Shaping a nanobody against an EthD domain-containing protein

The starting design is a nanobody that lies along a helix and neighbouring loop of its target, an EthD domain-containing protein from Paracoccaceae.

Target sequence: MSAQVSGPALTLVFLEDAMVLTRRTFADWRAVQEHFPRYKASLAPDVPAHLVEYLSFDYPDMPEATGHDWSEVVAAFVASGAEEMPLARDGAWVCRC

Starting nanobody: QVQLQESGGGLVQPGGSLRLSCAASGSTSSINRMGWYRQAPGKQRELVAAIFRSGNTLYADSVKGRFTISRDNAKNTVYLQMNSLKPEDTAVYYCTARISDTRKKYWGQGTQVTVSS

Here is the predicted structure of the unmutated complex.
């Protein structure tokens, strides 16, 4: 059950009413704040495996609620090529794999 | 059961440094992640840094390059080295721990860091 996802660095962004994963690059965290409405915080860009580890420990309820593991969700995002994927919105998990 | 004790907070001028310590006691072999959160007055609590049993580290974007989380396994202690401190770093800093099986977070009492000229 280790984090086996590889890929480019991703940024996890926390908004007041959402969580979003993005592969878009930013000069610094202020650029992230300017890009996302209702910005609260973001993590420094990091490899997918580290983000899977963080999400698995800090948001363990998502797999039970959705039937998907964090590794599956993040791997699907990386494979999709999409610039961003919402993980949560308005208190509900919306991520898919 | 895990108990966490923070130390090292204080008043410092902008550009200065502080080192926070968090000593863990109790059933520490089951800890899979330790970290630091902070909360400034009127703001929501935010993650600052985390260190996992694997040795991986993770940082808030706003502190990356200035703050370093590290671990001394012999002392069951996690440190947060804070350099180039800014007024916006002013907050109560809380040590946290997670155990893989319980979904519970354990929190320290918090230590005040104030960055002011």
């Amino acid at each position: 059950m280790s984090a086996q996802v590889s890929g480019p660095a991703l940024t996890l962004v926390f908004l007041e009413d959402a969580m979003v994963l993005t592969r878009r690059t930013f000069a610094d965290w202020r650029a992230v704040q300017e890009h996302f409405p209702r910005y609260k915080a973001s993590l420094a860009p990091d490899v997918p495996a580290h983000l899977v580890e963080y999400l698995s420990f800090d948001y363990p309820d998502m797999p039970e609620a959705t039937g998907h593991d964090w590794s599956e969700v993040v791997a699907a995002f990386v494979a999709s090529g999409a610039e961003e994927m919402p993980l949560a919105r308005d208190g509900a998990w919306v991520c898919r794999c | 059961q895990v108990q966490l004790q923070e130390s090292g907070g204080g008043l410092v001028q902008p550009g200065g440094s502080l080192r926070l310590s968090c000593a863990a006691s109790g059933s520490t072999s089951s800890i899979n992640r330790m970290g630091w959160y902070r909360q400034a007055p009127g703001k929501q609590r935010e993650l600052v840094a985390a260190i996992f049993r694997s040795g991986n580290t993770l940082y808030a974007d706003s502190v990356k390059g200035r703050f370093t989380i590290s671990r001394d396994n012999a002392k069951n202690t996690v440190y947060l080295q804070m350099n180039s401190l800014k007024p916006e770093d002013t907050a109560v800093y809380y040590c946290t721990a997670r155990i893989s099986d319980t979904r519970k977070k354990y929190w320290g009492q918090g230590t005040q860091v104030t960055v002011s000229s």

Residues are numbered sequentially along each chain, not by an antibody scheme. All structures and binding outcomes here are computational estimates, and none has been measured.

In the binder's CDR2 loop, Phe52 rests on the target's Glu53, Tyr54 and Phe57, Leu58 touches Tyr54, and Ser54 and Asn56 hydrogen-bond to Glu53. The binder's Arg33, Tyr37 and Arg98 converge on the target's Asp58, while its Tyr59 and Asp61 make backbone hydrogen bonds to the target's Ala44 and Ser42. Each design makes one change to the parent sequence, meaning the best design so far.

What does L58W do in CDR2? Predicted binding is much weaker. The binder's Leu58 lies against the target's Tyr54, but with tryptophan there is no reliable model of the complex. The double ring is probably too large for the space.

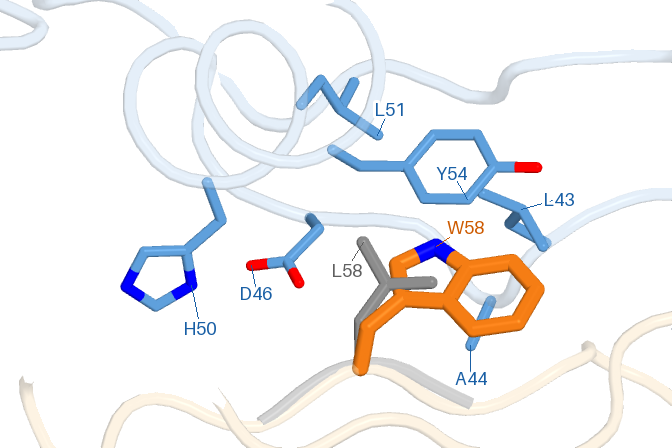
L58W overlaid on the parent's pose near the target's Leu43, His50 and Tyr54, with the old side chain gray, the new one orange and target residues blue. These views use one predicted model apiece and draw its polar contacts as dashes; only those that persist from model to model count as bonds in the text.

How does F52E fare in the same loop? It is predicted to impair binding severely, and no dependable pose emerges. Glutamate removes the ring that covers the target's Tyr54 and Phe57, and it would bring a negative charge close to the target's Glu53.

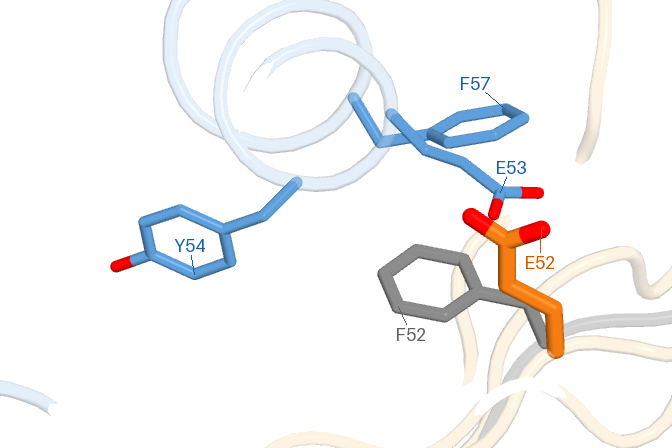
F52E overlaid on the parent's pose, beside the target's Glu53, Tyr54 and Phe57.

What about methionine there, F52M? This is expected to hurt. Met52 reaches the same three target residues as phenylalanine, and the binder's Arg33 and Arg103 add contacts with the target's Asp58 and Asp61. The contacts alone do not explain the loss, though a flexible chain may cover this patch less snugly than a flat ring.

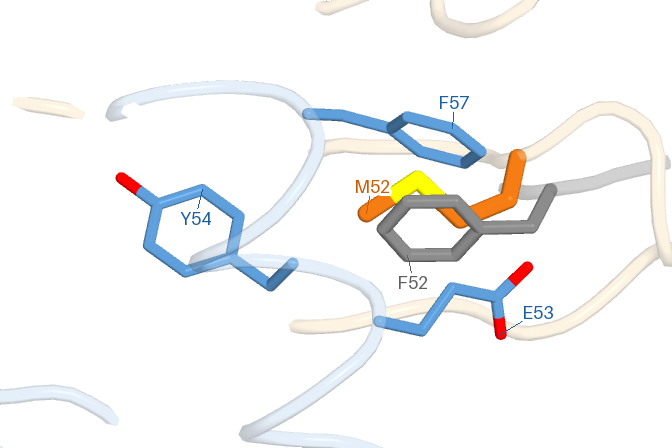
F52M beside the target's Glu53, Tyr54 and Phe57.

And tyrosine, F52Y? Predicted binding falls sharply, and the binder's placement becomes uncertain. Tyrosine adds only a hydroxyl to the parent's ring, which suggests that the site over the target's helix lacks either room or a partner for that group.

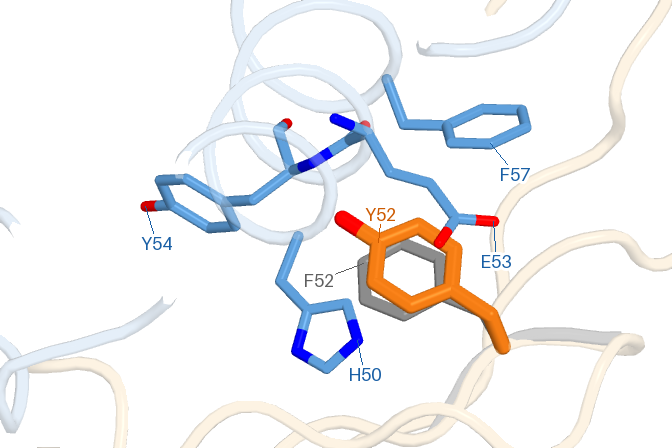
F52Y overlaid on the parent's pose, near the target's His50, Glu53, Tyr54 and Phe57.

What follows from Y59S, further along CDR2? The change is expected to hurt badly, leaving no trustworthy pose. The binder's Tyr59 bonds to the target's Ala44 through its backbone, which serine also has, so that contact does not account for the result. The ring may help hold this part of the nanobody in shape.

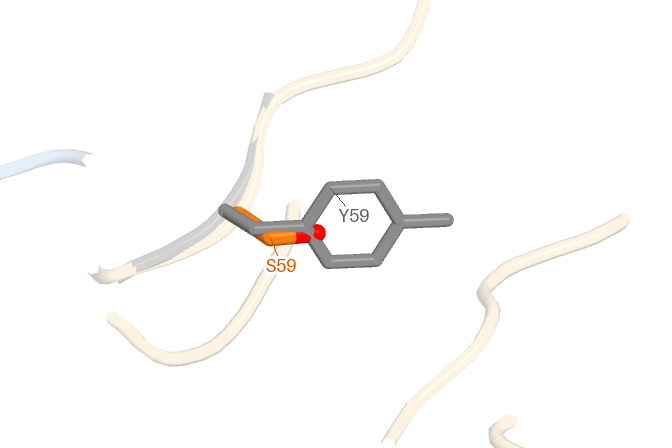
Y59S overlaid on the parent's pose, with no target residue near enough to be drawn.

How does the binder respond to F52H? Predicted binding is far weaker, and the complex cannot be modelled with confidence. Histidine is aromatic, but smaller and more polar than phenylalanine, so it is probably a poor partner for the target's Tyr54 and Phe57.

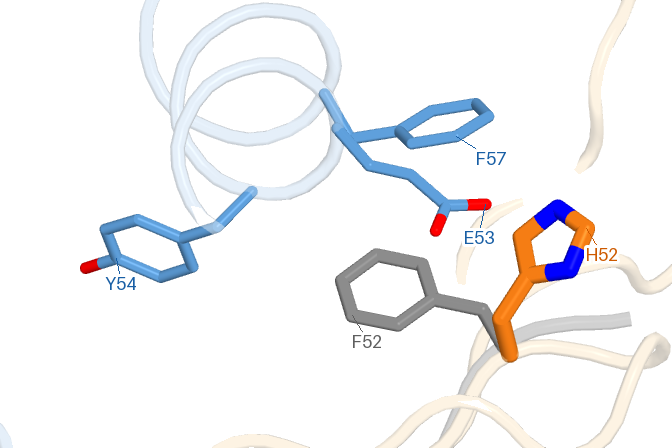
F52H overlaid on the parent's pose, beside the target's Glu53, Tyr54 and Phe57.

What happens with S54G in CDR2? Predicted binding is essentially unchanged, and the parent sequence stays. The binder's Ser54 hydrogen-bonds to the target's Glu53, whereas glycine makes no lasting contact. That bond seems dispensable, perhaps because the binder's Asn56 also engages Glu53.

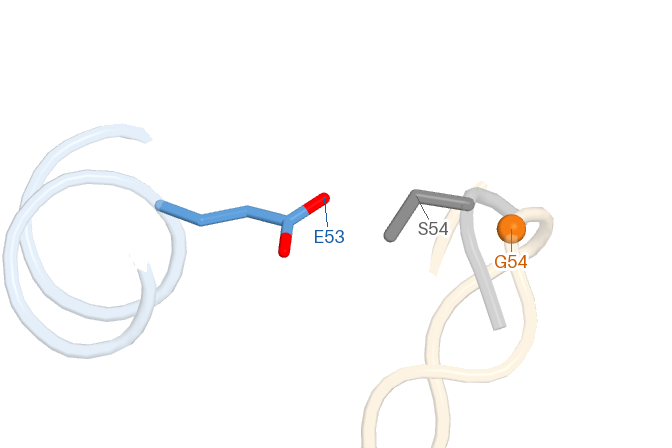
S54G beside the target's Glu53.

Where does F52I lead? It is predicted to impair binding greatly, with no convincing pose. Isoleucine is hydrophobic, but short and branched, and probably cannot span the target's Glu53, Tyr54 and Phe57 as phenylalanine does. Hydrophobicity alone appears insufficient here.

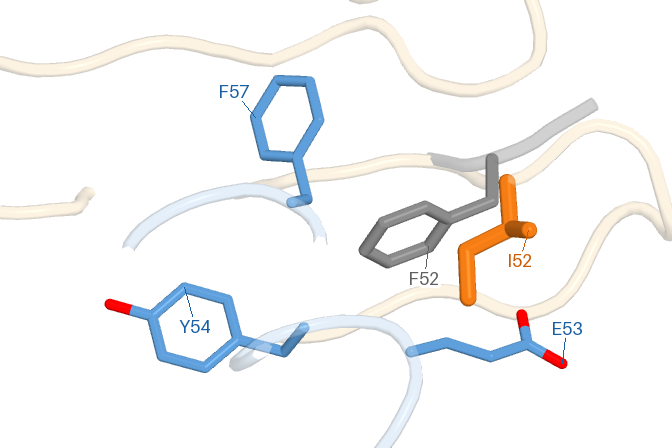
F52I overlaid on the parent's pose, beside the target's Glu53, Tyr54 and Phe57.

What is the effect of N32W in CDR1? Predicted binding is weaker. Tryptophan touches the target's Phe57, as asparagine does. The binder's Asp61 gains contacts with the target's Ser42, but its Gln44 stops packing against the target's Lys40, and its Arg103 loses a salt bridge to the target's Glu64. The larger side chain may nudge the whole binder.

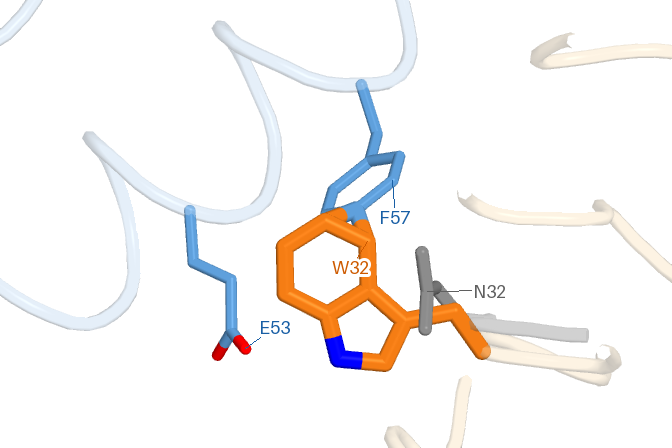
N32W near the target's Glu53 and Phe57.

What does R53S do in CDR2? It is expected to hurt. Neither arginine nor serine at this binder position touches the target consistently, so direct contacts offer no explanation. Arginine might support the loop or supply a useful positive charge near an acidic surface.

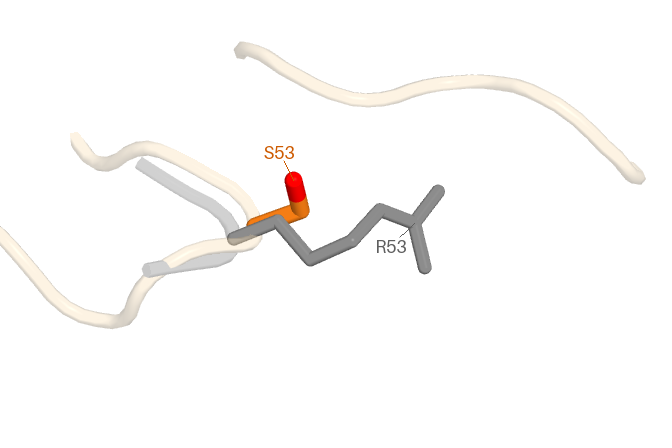
R53S, with no target residue near enough to be drawn.

How does lysine fare in L58K? Predicted binding is much weaker, and no pose can be trusted. Replacing the leucine that rests on the target's Tyr54 would put a charge in a largely hydrophobic site, where it is probably costly to bury.

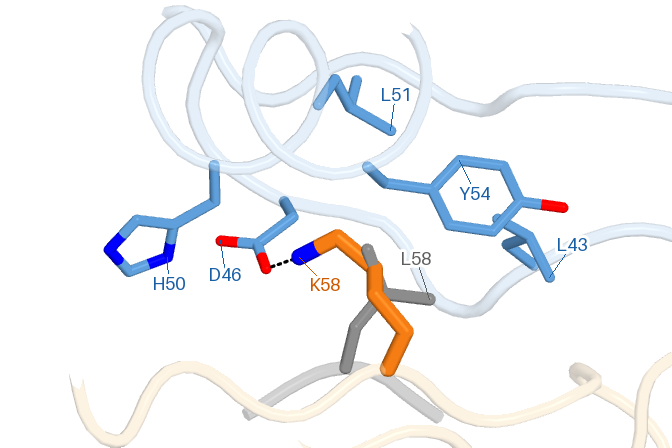
L58K overlaid on the parent's pose, near the target's Leu43, Asp46, His50 and Tyr54.

What comes of R98F in CDR3? It is predicted to improve binding, and this design becomes the parent sequence. Arginine's salt bridge to the target's Asp58 and hydrogen bond to the Phe57 backbone disappear, but phenylalanine packs against both residues. The binder's Ser100 also reaches Phe57, and its Asp61 gains contacts with the target's Ser42, while its Gln44 loses packing on the target's Lys40. With the binder's Arg33 still pairing with Asp58, nonpolar packing may be worth more here than a second charge.

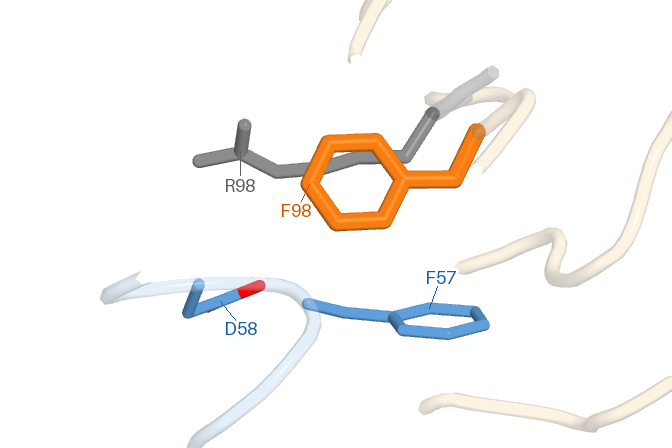
R98F beside the target's Phe57 and Asp58.

What does the isomer swap L58I do? Predicted binding is stronger, so the change joins R98F in the parent sequence. Leucine touches only the target's Tyr54, while isoleucine also reaches Leu43 and His50, and the binder's Asn56 gains a hydrogen bond to the His50 backbone. Branching nearer the backbone seems to fill this site better without the bulk of tryptophan or the charge of lysine.

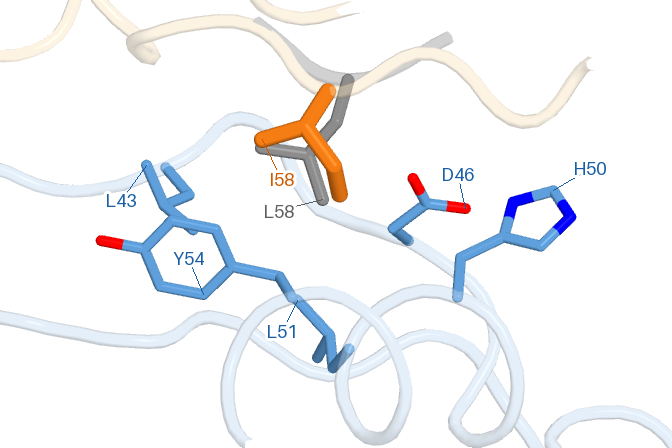
L58I among the target's Leu43, His50, Leu51 and Tyr54.

What about T102L in CDR3? Predicted binding holds about level, and the change is not kept. Neither threonine nor leucine has a steady contact with the target, so the added hydrophobic surface apparently has nothing to cover.

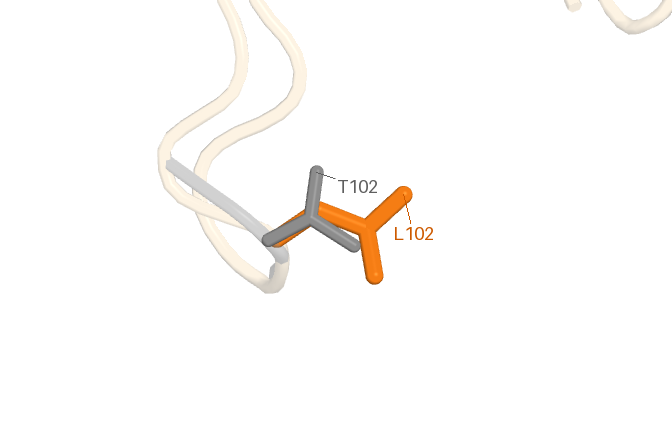
T102L, with no target residue near enough to be drawn.

How does F98L compare with the parent? It is expected to make little difference, so phenylalanine stays. In this background both side chains rest on the target's Phe57, although with leucine the binder's Arg33 no longer does. An aromatic ring seems unnecessary at this position.

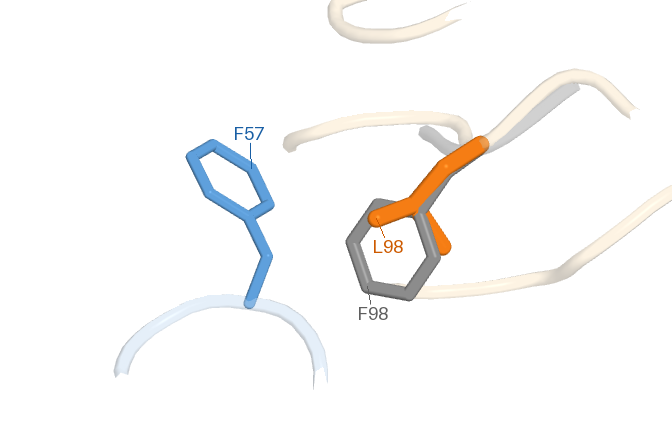
F98L beside the target's Phe57.

What happens with R33I in CDR1? It is predicted to impair binding heavily. Isoleucine keeps the contact with the target's Phe57 but gives up the salt bridge to Asp58. The binder's Lys105 pairs with Asp58 instead, while its Asn56 loses the bond to the target's His50 backbone and its Arg103 leaves the target's Pro60. Lysine is apparently no substitute for the charge supplied from position 33.

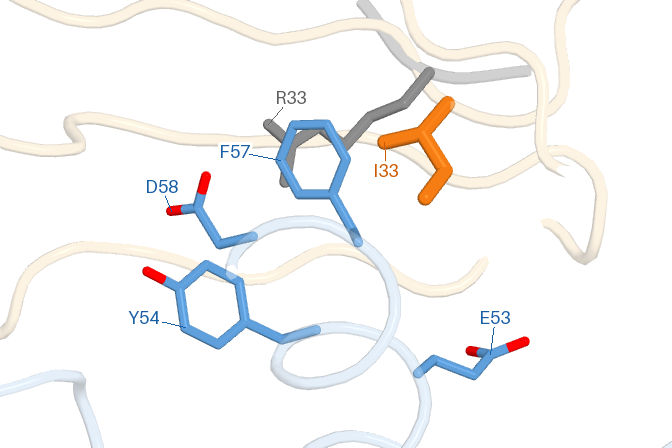
R33I near the target's Glu53, Tyr54, Phe57 and Asp58.

And what does F98I bring? It is expected to help, and it is carried forward. Isoleucine packs against the target's Phe57 and Asp58, where the parent's phenylalanine touches only Phe57. The binder's Arg103 trades its salt bridge with the target's Glu64 for packing on Phe57 and a hydrogen bond to the target's Ser56 backbone, while the binder's Ser100 leaves Phe57. Since leucine brings no gain, isoleucine's particular shape may be what lets CDR3 settle against the helix.

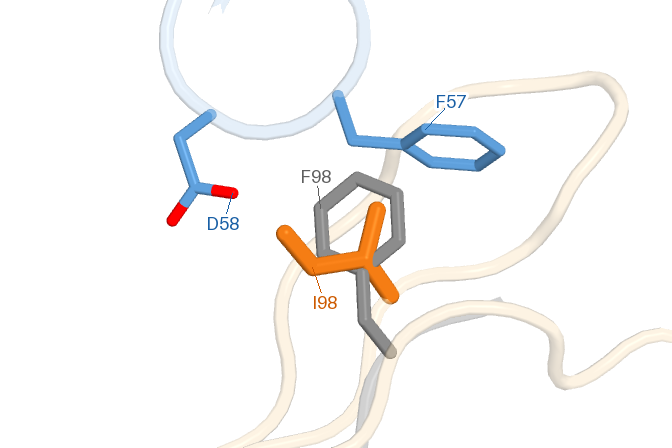
F98I beside the target's Phe57 and Asp58.

The best design overall differs from the start by L58I and R98I. Its predicted binding is much stronger, and its interface is modelled with confidence.

Final nanobody: QVQLQESGGGLVQPGGSLRLSCAASGSTSSINRMGWYRQAPGKQRELVAAIFRSGNTIYADSVKGRFTISRDNAKNTVYLQMNSLKPEDTAVYYCTAIISDTRKKYWGQGTQVTVSS

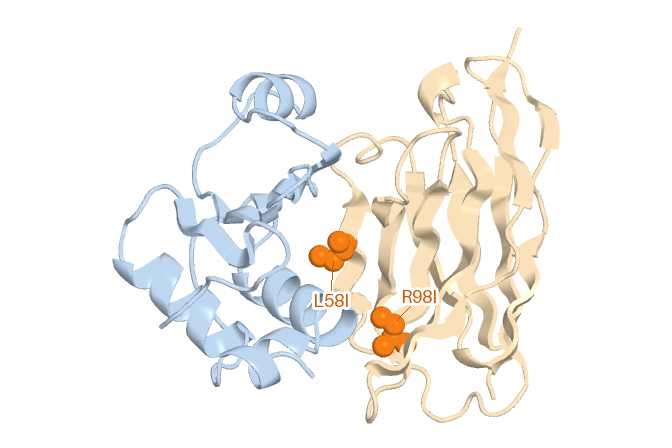
The whole final complex, with the target pale blue, the binder pale orange and the side chains changed by L58I and R98I as orange spheres.

The predictions favor a binder that fits closely over the target's Tyr54 and Phe57 while supplying a charged partner for Asp58. At binder position 52 they favor phenylalanine over every alternative tried, even tyrosine. At 58 they favor a compact hydrophobic side chain, best of all isoleucine, and disfavor bulk or charge. At 98 they favor nonpolar side chains over arginine, again led by isoleucine, whereas position 33 should keep its arginine and salt bridge.

The predictions also favor retaining the binder's Tyr59 and Arg53, although direct contacts do not show why, and avoiding tryptophan at 32. The binder's Asn56 and Asp61 keep their hydrogen bonds to the target in the final model, but neither is tested by a change. Binder positions 54 and 102 tolerate the one substitution tried at each, with no predicted gain.